The nanobody covered a patch of cytidine deaminase from an Eisenbacteria bacterium where a helix near the N-terminus lay beside a short stretch of β-sheet. This surface offered a cluster of small and medium hydrophobic side chains, a strand edge available for hydrogen bonding, and nearby arginines. All structures and binding outcomes described here were computed predictions, and none was measured experimentally.

Target sequence: MSIPWSALTRAARDAARRAHAPYSGFHVGAALVDRTGRVFVGANLENVAYPLGVCAERVALADWRARGGAPLIGVVVFTATDRPTPPCGLCRDALLRFAPGAQICLATQRARTGPWTASDFVPSPEVHS

Starting nanobody: QVQLVESGGGLVQAGGSLRLSCAASGATFSILAMTWFRQAPGKEREFVAAVNSSGDYTTYLPSVKGRFTISRDNAKNTVYLQMSSLKPEDTAVYYCGGGLLISDSDADYYEYWGQGTQVTVSS

A model of the two together, with the target as the first chain:
């Protein structure tokens, strides 16, 4: 099936409204679609102890795994900001492992960009000394 | 634009069967996932079944699994719900819906809805 980007973006935006971001106010939602058309969503959960926080994309992947979804074909990451935000390194790695070849779009209220695959995102090493 | 019209509802004794039909008009039926939701008086709408556009994936409310079968005929632009072993708790208005995504819980993922057909199961 072709990916219904507008419907998937609405799902990601709706998920972002449920984000828990008391420290940054940075609300992120993710929506995944599998090859059968089934949708899986997540919103970010911030924690003052950073390792205990969870990105929206990984919440959505956990839902997909728990509900036995078919292979993923599409991902939207929605950010309630002016500019789209790429997945962080941990979320990019999870998408490479669990959604290889899935098309990824980044969205805000005003724009949707992409599609890419997870391998298209440039690694972001710490290059500062 | 898609219009959906349900039919086949009625009064039936417990243990009986009904087949609901939902006829779609519009050129986009073949790309839509189709669903049935139901609503009993005083309750929220409840997911019953869905089928994807190709027909190769179906999902059901656990309490109707094994008793209800969703199917589609893309040549006739029609989706069906075959209901058997009906129980009084299946009494509700049944709504046919269509959308580009499948959700087994949230009616808001479906863009198009019919007017509903009443199913009443007497004890």
């Amino acid at each position: 099936m072709s990916i219904p980007w507008s419907a998937l973006t609405r799902a990601a935006r709706d998920a972002a409204r449920r984000a828990h971001a008391p420290y940054s106010g940075f609300h992120v939602g993710a929506a995944l679609v599998d090859r059968t058309g089934r949708v899986f969503v997540g919103a970010n959960l911030e924690n003052v102890a950073y390792p205990l926080g969870v990105c929206a994309e990984r919440v959505a992947l956990a839902d997909w795994r728990a509900r036995g979804g078919a292979p993923l074909i599409g991902v939207v990451v929605f950010t309630a900001t002016d500019r789209p935000t790429p997945p962080c390194g941990l979320c990019r790695d999870a998408l490479l492992r669990f959604a290889p070849g899935a098309q990824i779009c980044l969205a805000t209220q005003r724009a949707r960009t992409g599609p890419w695959t997870a391998s298209d995102f440039v690694p972001s090493p710490e290059v500062h000394s | 634009q898609v219009q959906l019209v349900e039919s086949g509802g009625g009064l039936v004794q417990a243990g009986g069967s009904l087949r609901l039909s939902c006829a779609a008009s519009g050129a986009t039926f073949s790309i839509l996932a189709m669903t049935w939701f139901r609503q009993a008086p005083g309750k929220e709408r409840e997911f019953v079944a869905a089928v994807n556009s190709s027909g190769d994936y179906t999902t059901y409310l656990p309490s109707v699994k094994g008793r209800f079968t969703i199917s589609r005929d893309n040549a006739k632009n029609t989706v069906y719900l075959q209901m058997s072993s009906l129980k009084p708790e299946d009494t509700a208005v049944y709504y046919c819906g269509g959308g580009l995504l499948i959700s087994d819980s949230d009616a808001d993922y479906y863009e198009y809805w019919g007017q509903g057909t009443q199913v009443t199961v007497s004890s």

Residues were numbered sequentially along each chain, without an antibody numbering scheme. In the starting model, the binder's CDR3 loop lay across the helix and strands, while CDR2 met the turn around target Thr36. Each mutant was made from, and compared with, the best design so far, called the parent sequence.

## Mutant 1: Leu100 and Leu101

Phenylalanine in place of Leu100, with glutamine in place of Leu101, seemed to leave predicted affinity far lower. In the parent's CDR3, Leu100 had rested on target Pro4, while Leu101 had nestled among target Pro4, Ala7, Leu8, Val33 and Val39. The mutant could not be placed reliably on the target and was dropped. Burying a polar amide in that hydrophobic cluster was plausibly costly, although the two replacements were not separated.

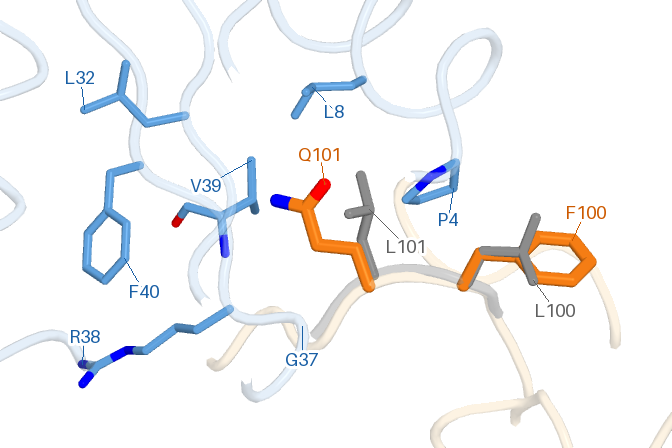
Phe100 and Gln101 laid onto the parent's pose near target Pro4, Leu8 and Val39, with old side chains gray, new ones orange and target residues blue. Here and below, any dashes link polar atoms that lie close in one sampled model; some don't hold up in repeat predictions, and the text doesn't count them.

## Mutant 2: Tyr57

With asparagine in place of Tyr57, the complex showed severely impaired binding in the prediction. This CDR2 tyrosine had lain against target Thr36 and hydrogen-bonded to target Arg38. No dependable binding arrangement emerged without it, so it was kept. Asparagine can also form hydrogen bonds, but it probably lacked the reach and flat packing surface of the ring.

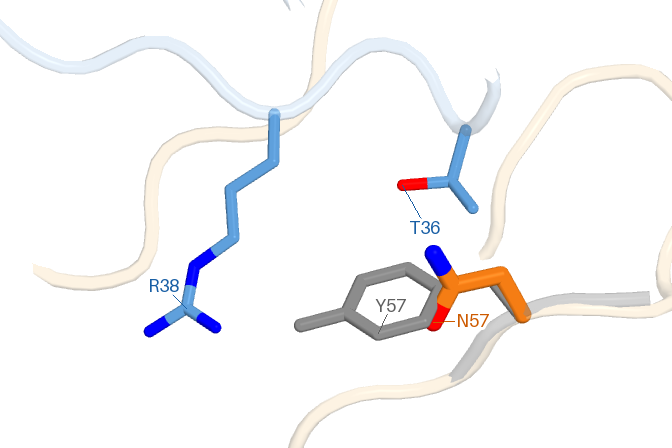
Asparagine in place of Tyr57, laid onto the parent's pose beside target Thr36 and Arg38.

## Mutant 3: Ile102

When the binder carried leucine in place of Ile102, its predicted affinity rose. The backbone of this CDR3 residue remained hydrogen-bonded to the backbone of target Gly37 and Val39, while its packing shifted from Gly37 to target Arg38. Leucine branches one carbon farther from the backbone than isoleucine, which may have helped it lie along the arginine's hydrocarbon stem. This mutant became the parent sequence.

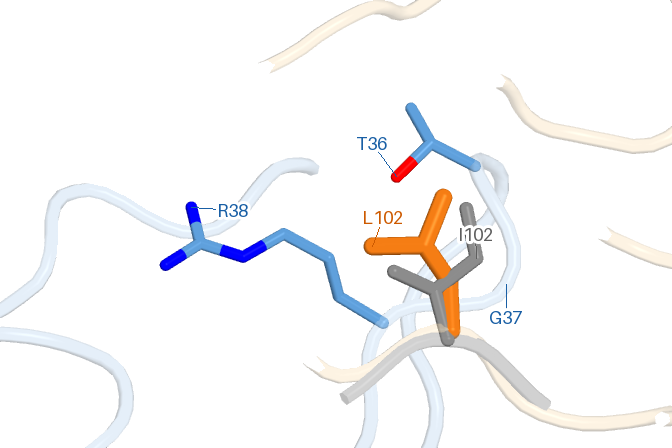
Leucine in place of Ile102, beside target Thr36, Gly37 and Arg38.

## Mutant 4: Tyr57

Putting arginine in place of Tyr57 hurt predicted binding badly. In the new parent, the tyrosine had touched both Thr36 and Arg38 of the target and kept its hydrogen bond to Arg38. The mutant found no convincing position, perhaps because it both removed the ring and brought a positive charge beside another. The parent sequence stood.

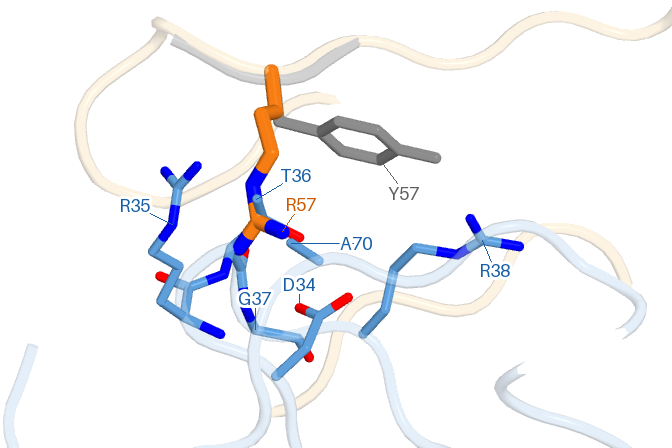
Arginine in place of Tyr57, laid onto the parent's pose near target Arg35, Thr36 and Arg38.

## Mutant 5: Tyr57, Leu100, Leu102 and Tyr109

Histidine in place of Tyr57, glycine in place of Leu100, methionine in place of Leu102 and arginine in place of Tyr109 together appeared highly detrimental to modelled binding. Tyr109, in CDR3, had covered target Ala11 and Val39, and the other residues had packed against target Pro4, Thr36 and Arg38. The mutant's placement was uncertain, and it was discarded. With so much packing disturbed at once, no single replacement could be blamed.

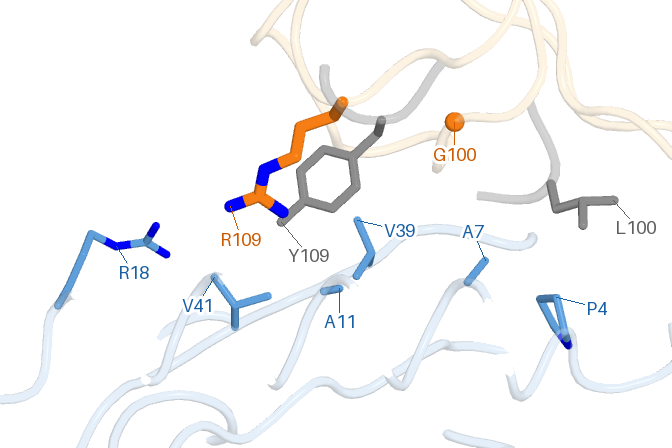
Arg109 and Gly100 of the mutant, laid onto the parent's pose near target Pro4, Ala11 and Val39.

## Mutant 6: Leu101

Lysine in place of Leu101 seemed to leave computed affinity much lower. Leucine had filled the hydrophobic hollow between the target's helix and strands, whereas lysine gave no trustworthy complex and was not kept. This lone replacement suggested that the hollow could not compensate a charged group for the loss of its surrounding water.

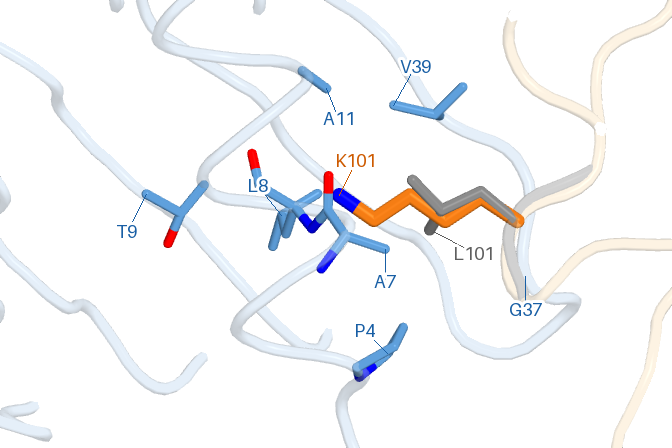
Lysine in place of Leu101, laid onto the parent's pose among target Pro4, Ala7, Leu8 and Val39.

## Mutant 7: Asn52, Leu101, Leu102 and Asp104

With serine in place of Asn52, glutamate in place of Leu101, phenylalanine in place of Leu102 and glutamine in place of Asp104, the complex showed greatly impaired predicted binding. In the parent, Asn52 of CDR2 had hydrogen-bonded to the backbone of target Thr36, and Asp104 of CDR3 had formed salt bridges with target Arg38 and Arg67. The mutant had no well-defined interface and was set aside. A charge in the hydrophobic hollow was one likely cause, but any of the other replacements could have contributed.

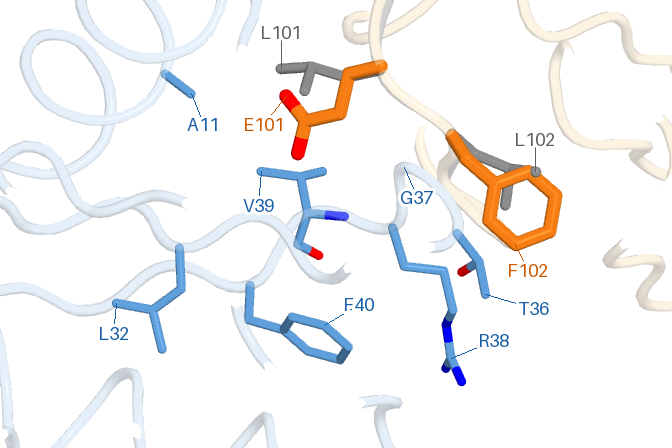
Glu101 and Phe102 of the mutant, laid onto the parent's pose near target Gly37, Arg38 and Val39.

## Mutant 8: Leu101 and Asp104

When the binder carried tyrosine in place of Leu101 and serine in place of Asp104, its expected affinity fell sharply. No reliable docking emerged, and the parent sequence was retained. Tyrosine may have been too bulky for the space leucine had occupied, and serine lacked the charge that had paired with the target's arginines. Their effects could not be told apart.

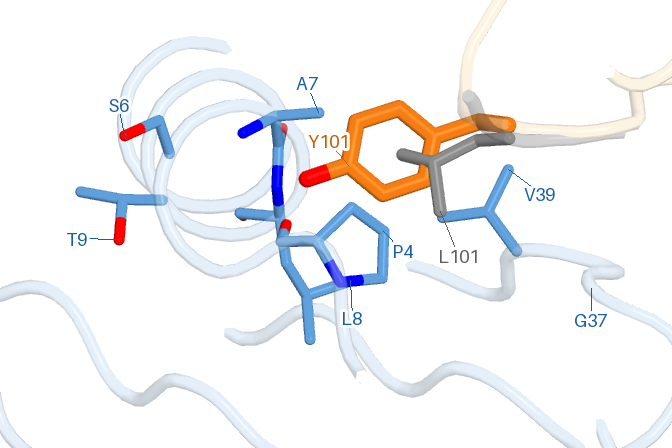
Tyrosine in place of Leu101, laid onto the parent's pose near target Pro4, Ala7, Leu8 and Val39.

## Mutant 9: Leu102 and Tyr109

Putting isoleucine in place of Leu102 and leucine in place of Tyr109 hurt predicted binding. Ile102 preserved the backbone hydrogen bonds but lost the packing against target Arg38, while Leu109 reached target Ala11 but no longer Val39. Given mutant 3, the return to isoleucine probably explained at least part of the decline, leaving the effect of Leu109 uncertain. Neither was carried forward.

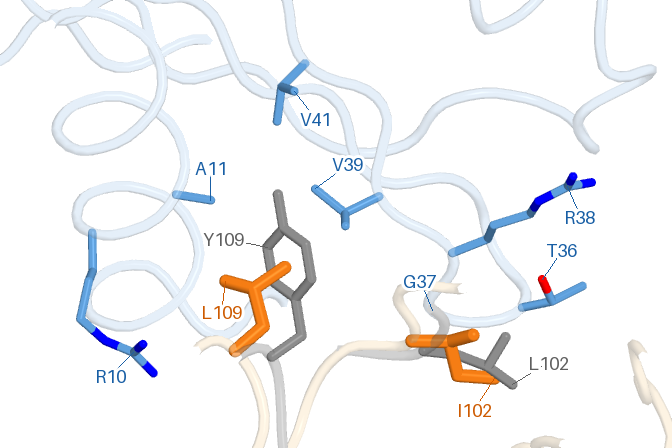
Ile102 and Leu109 of the mutant, with target Ala11, Gly37, Arg38 and Val39.

## Mutant 10: Tyr57 and Leu102

Tryptophan in place of Tyr57, together with tyrosine in place of Leu102, appeared strongly detrimental to computed binding. Both parent residues had leaned on target Arg38, so enlarging both may have crowded that spot. The modelled complex was too uncertain to confirm this, and the parent sequence stayed.

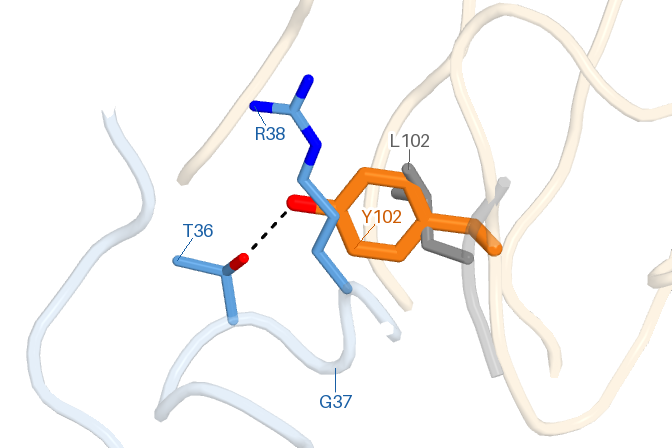
Tyrosine in place of Leu102, beside target Thr36, Gly37 and Arg38.

## Mutant 11: Leu101

Phenylalanine in place of Leu101 seemed to leave predicted affinity far lower. Leucine's fit against the target's helix and valines gave way to an unreliable placement, so leucine was kept. Since phenylalanine is also hydrophobic, the hollow apparently selected for size and shape as well as for a nonpolar side chain.

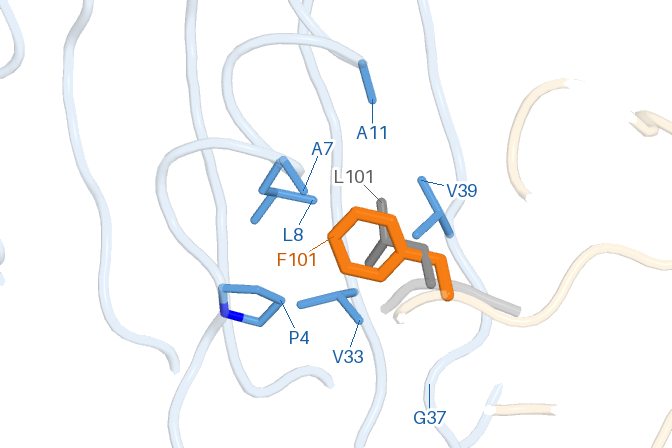
Phenylalanine in place of Leu101, among target Pro4, Ala7, Leu8, Val33 and Val39.

## Mutant 12: Tyr57

With asparagine in place of Tyr57, now in a binder carrying Leu102, the complex showed severely impaired predicted binding. As in mutant 2, no credible arrangement was found, and the replacement was dropped. Leu102 evidently could not make up for the tyrosine's contacts with target Thr36 and Arg38.

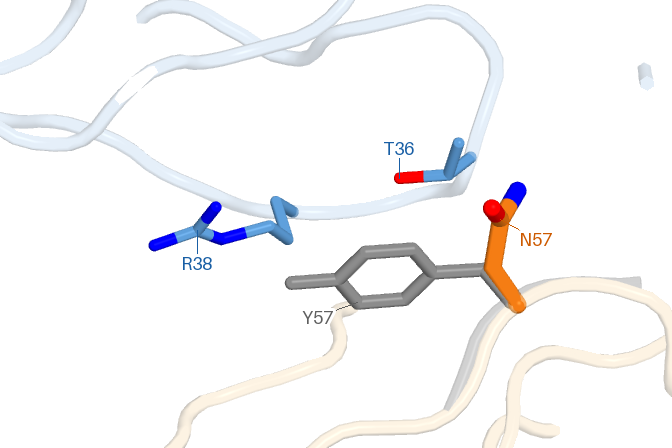
Asparagine in place of Tyr57, overlaid on the parent's pose next to target Thr36 and Arg38.

## Mutant 13: Leu100 and Tyr109

When the binder carried phenylalanine in place of Leu100 and valine in place of Tyr109, its predicted affinity rose. Phe100 rested on target Pro4, as leucine had. Val109 kept contact with target Val39 but not Ala11, and binder Asp104 lost its salt bridge to target Arg38. These contacts did not explain the gain. Aromatic rings often stack well on proline, but neither replacement was tested alone. Both entered the parent sequence, and the tolerance of Phe100 pointed to glutamine as the likelier problem in mutant 1.

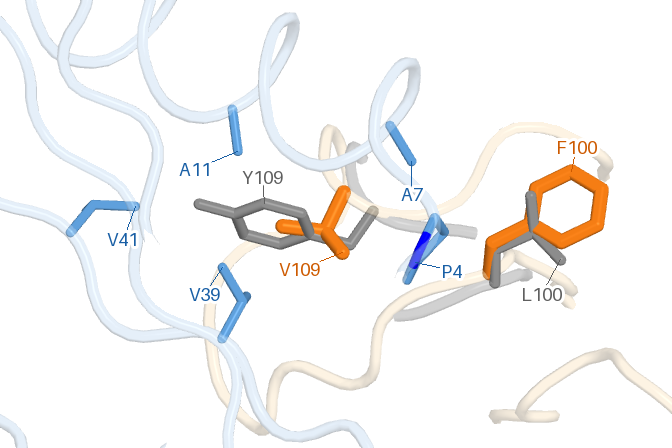
Phe100 and Val109 of the mutant, with target Pro4, Ala11 and Val39.

## Mutant 14: Ile31, Ser105, Asp106 and Val109

Putting aspartate in place of Ile31, aspartate in place of Ser105, asparagine in place of Asp106 and tyrosine in place of Val109 helped predicted binding. The restored tyrosine again spanned target Ala11 and Val39. Binder position 31 in CDR1 and positions 105 and 106 in CDR3 made no lasting contact with the target before or after. Broader packing at 109 was a plausible contributor, though the others might have acted through loop shape or overall charge. All four were carried forward.

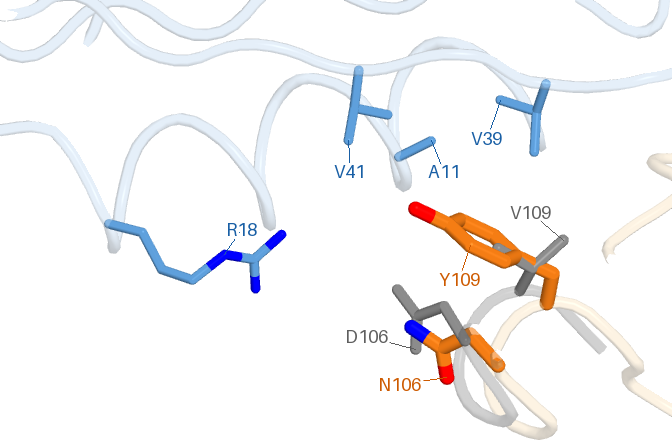
Tyr109 and Asn106 of the mutant, with target Ala11, Arg18, Val39 and Val41.

## Mutant 15: Leu102

Phenylalanine in place of Leu102 appeared highly detrimental to predicted binding. The backbone hydrogen bonds survived, and the ring touched target Gly37 as well as Arg38, so the contacts alone did not account for the loss. The larger, stiffer side chain may have strained the fit along the strand. Leucine was retained.

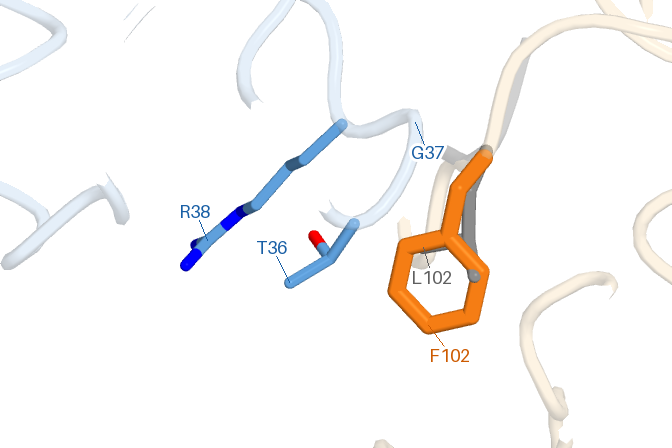
Phenylalanine in place of Leu102, beside target Thr36, Gly37 and Arg38.

## The resulting design and the target's preferences

Mutant 14 was the best design overall, with a confidently modelled interface and far better predicted binding than the start. It differed from the starting nanobody by Asp31, Phe100, Leu102, Asp105 and Asn106.

Final nanobody: QVQLVESGGGLVQAGGSLRLSCAASGATFSDLAMTWFRQAPGKEREFVAAVNSSGDYTTYLPSVKGRFTISRDNAKNTVYLQMSSLKPEDTAVYYCGGGFLLSDDNADYYEYWGQGTQVTVSS

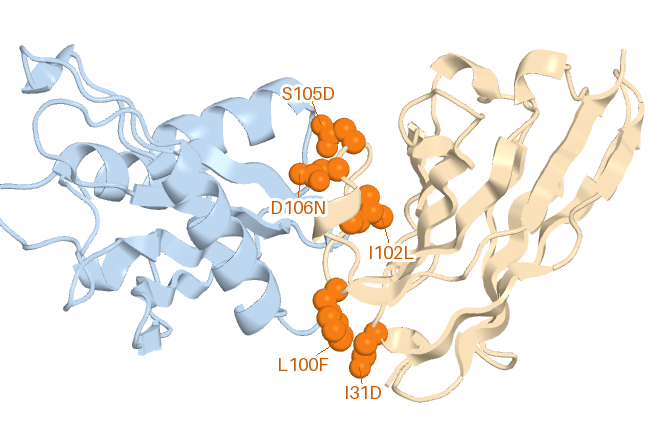
The whole final complex, with the target pale blue, the binder pale orange and side chains that differ from the start as orange spheres.

The predictions favored a closely fitted hydrophobic center in CDR3. Leu101 occupied the hollow formed by target Pro4, Ala7, Leu8, Val33 and Val39, while Leu102 paired its backbone with the target's strand edge and packed against Arg38. In CDR2, they favored Tyr57, which supplied both a ring and a hydrogen bond at target Thr36 and Arg38.

The flanks allowed more variety. The best design set Phe100 on target Pro4 and Tyr109 over target Ala11 and Val39, although leucine and valine, respectively, were also accommodated. Polar contacts completed the rim, joining binder Asn52 to the backbone of target Thr36, binder Asp104 to target Arg67 and binder Glu111 to target Arg10, though none was tested in isolation.

The predictions argued against polar, charged or aromatic side chains at binder position 101, against aromatic rings at 102, and against exchanging Tyr57 for a short amide or a positive charge. At the center of this site, matching shape appeared to matter more than adding hydrophobic bulk.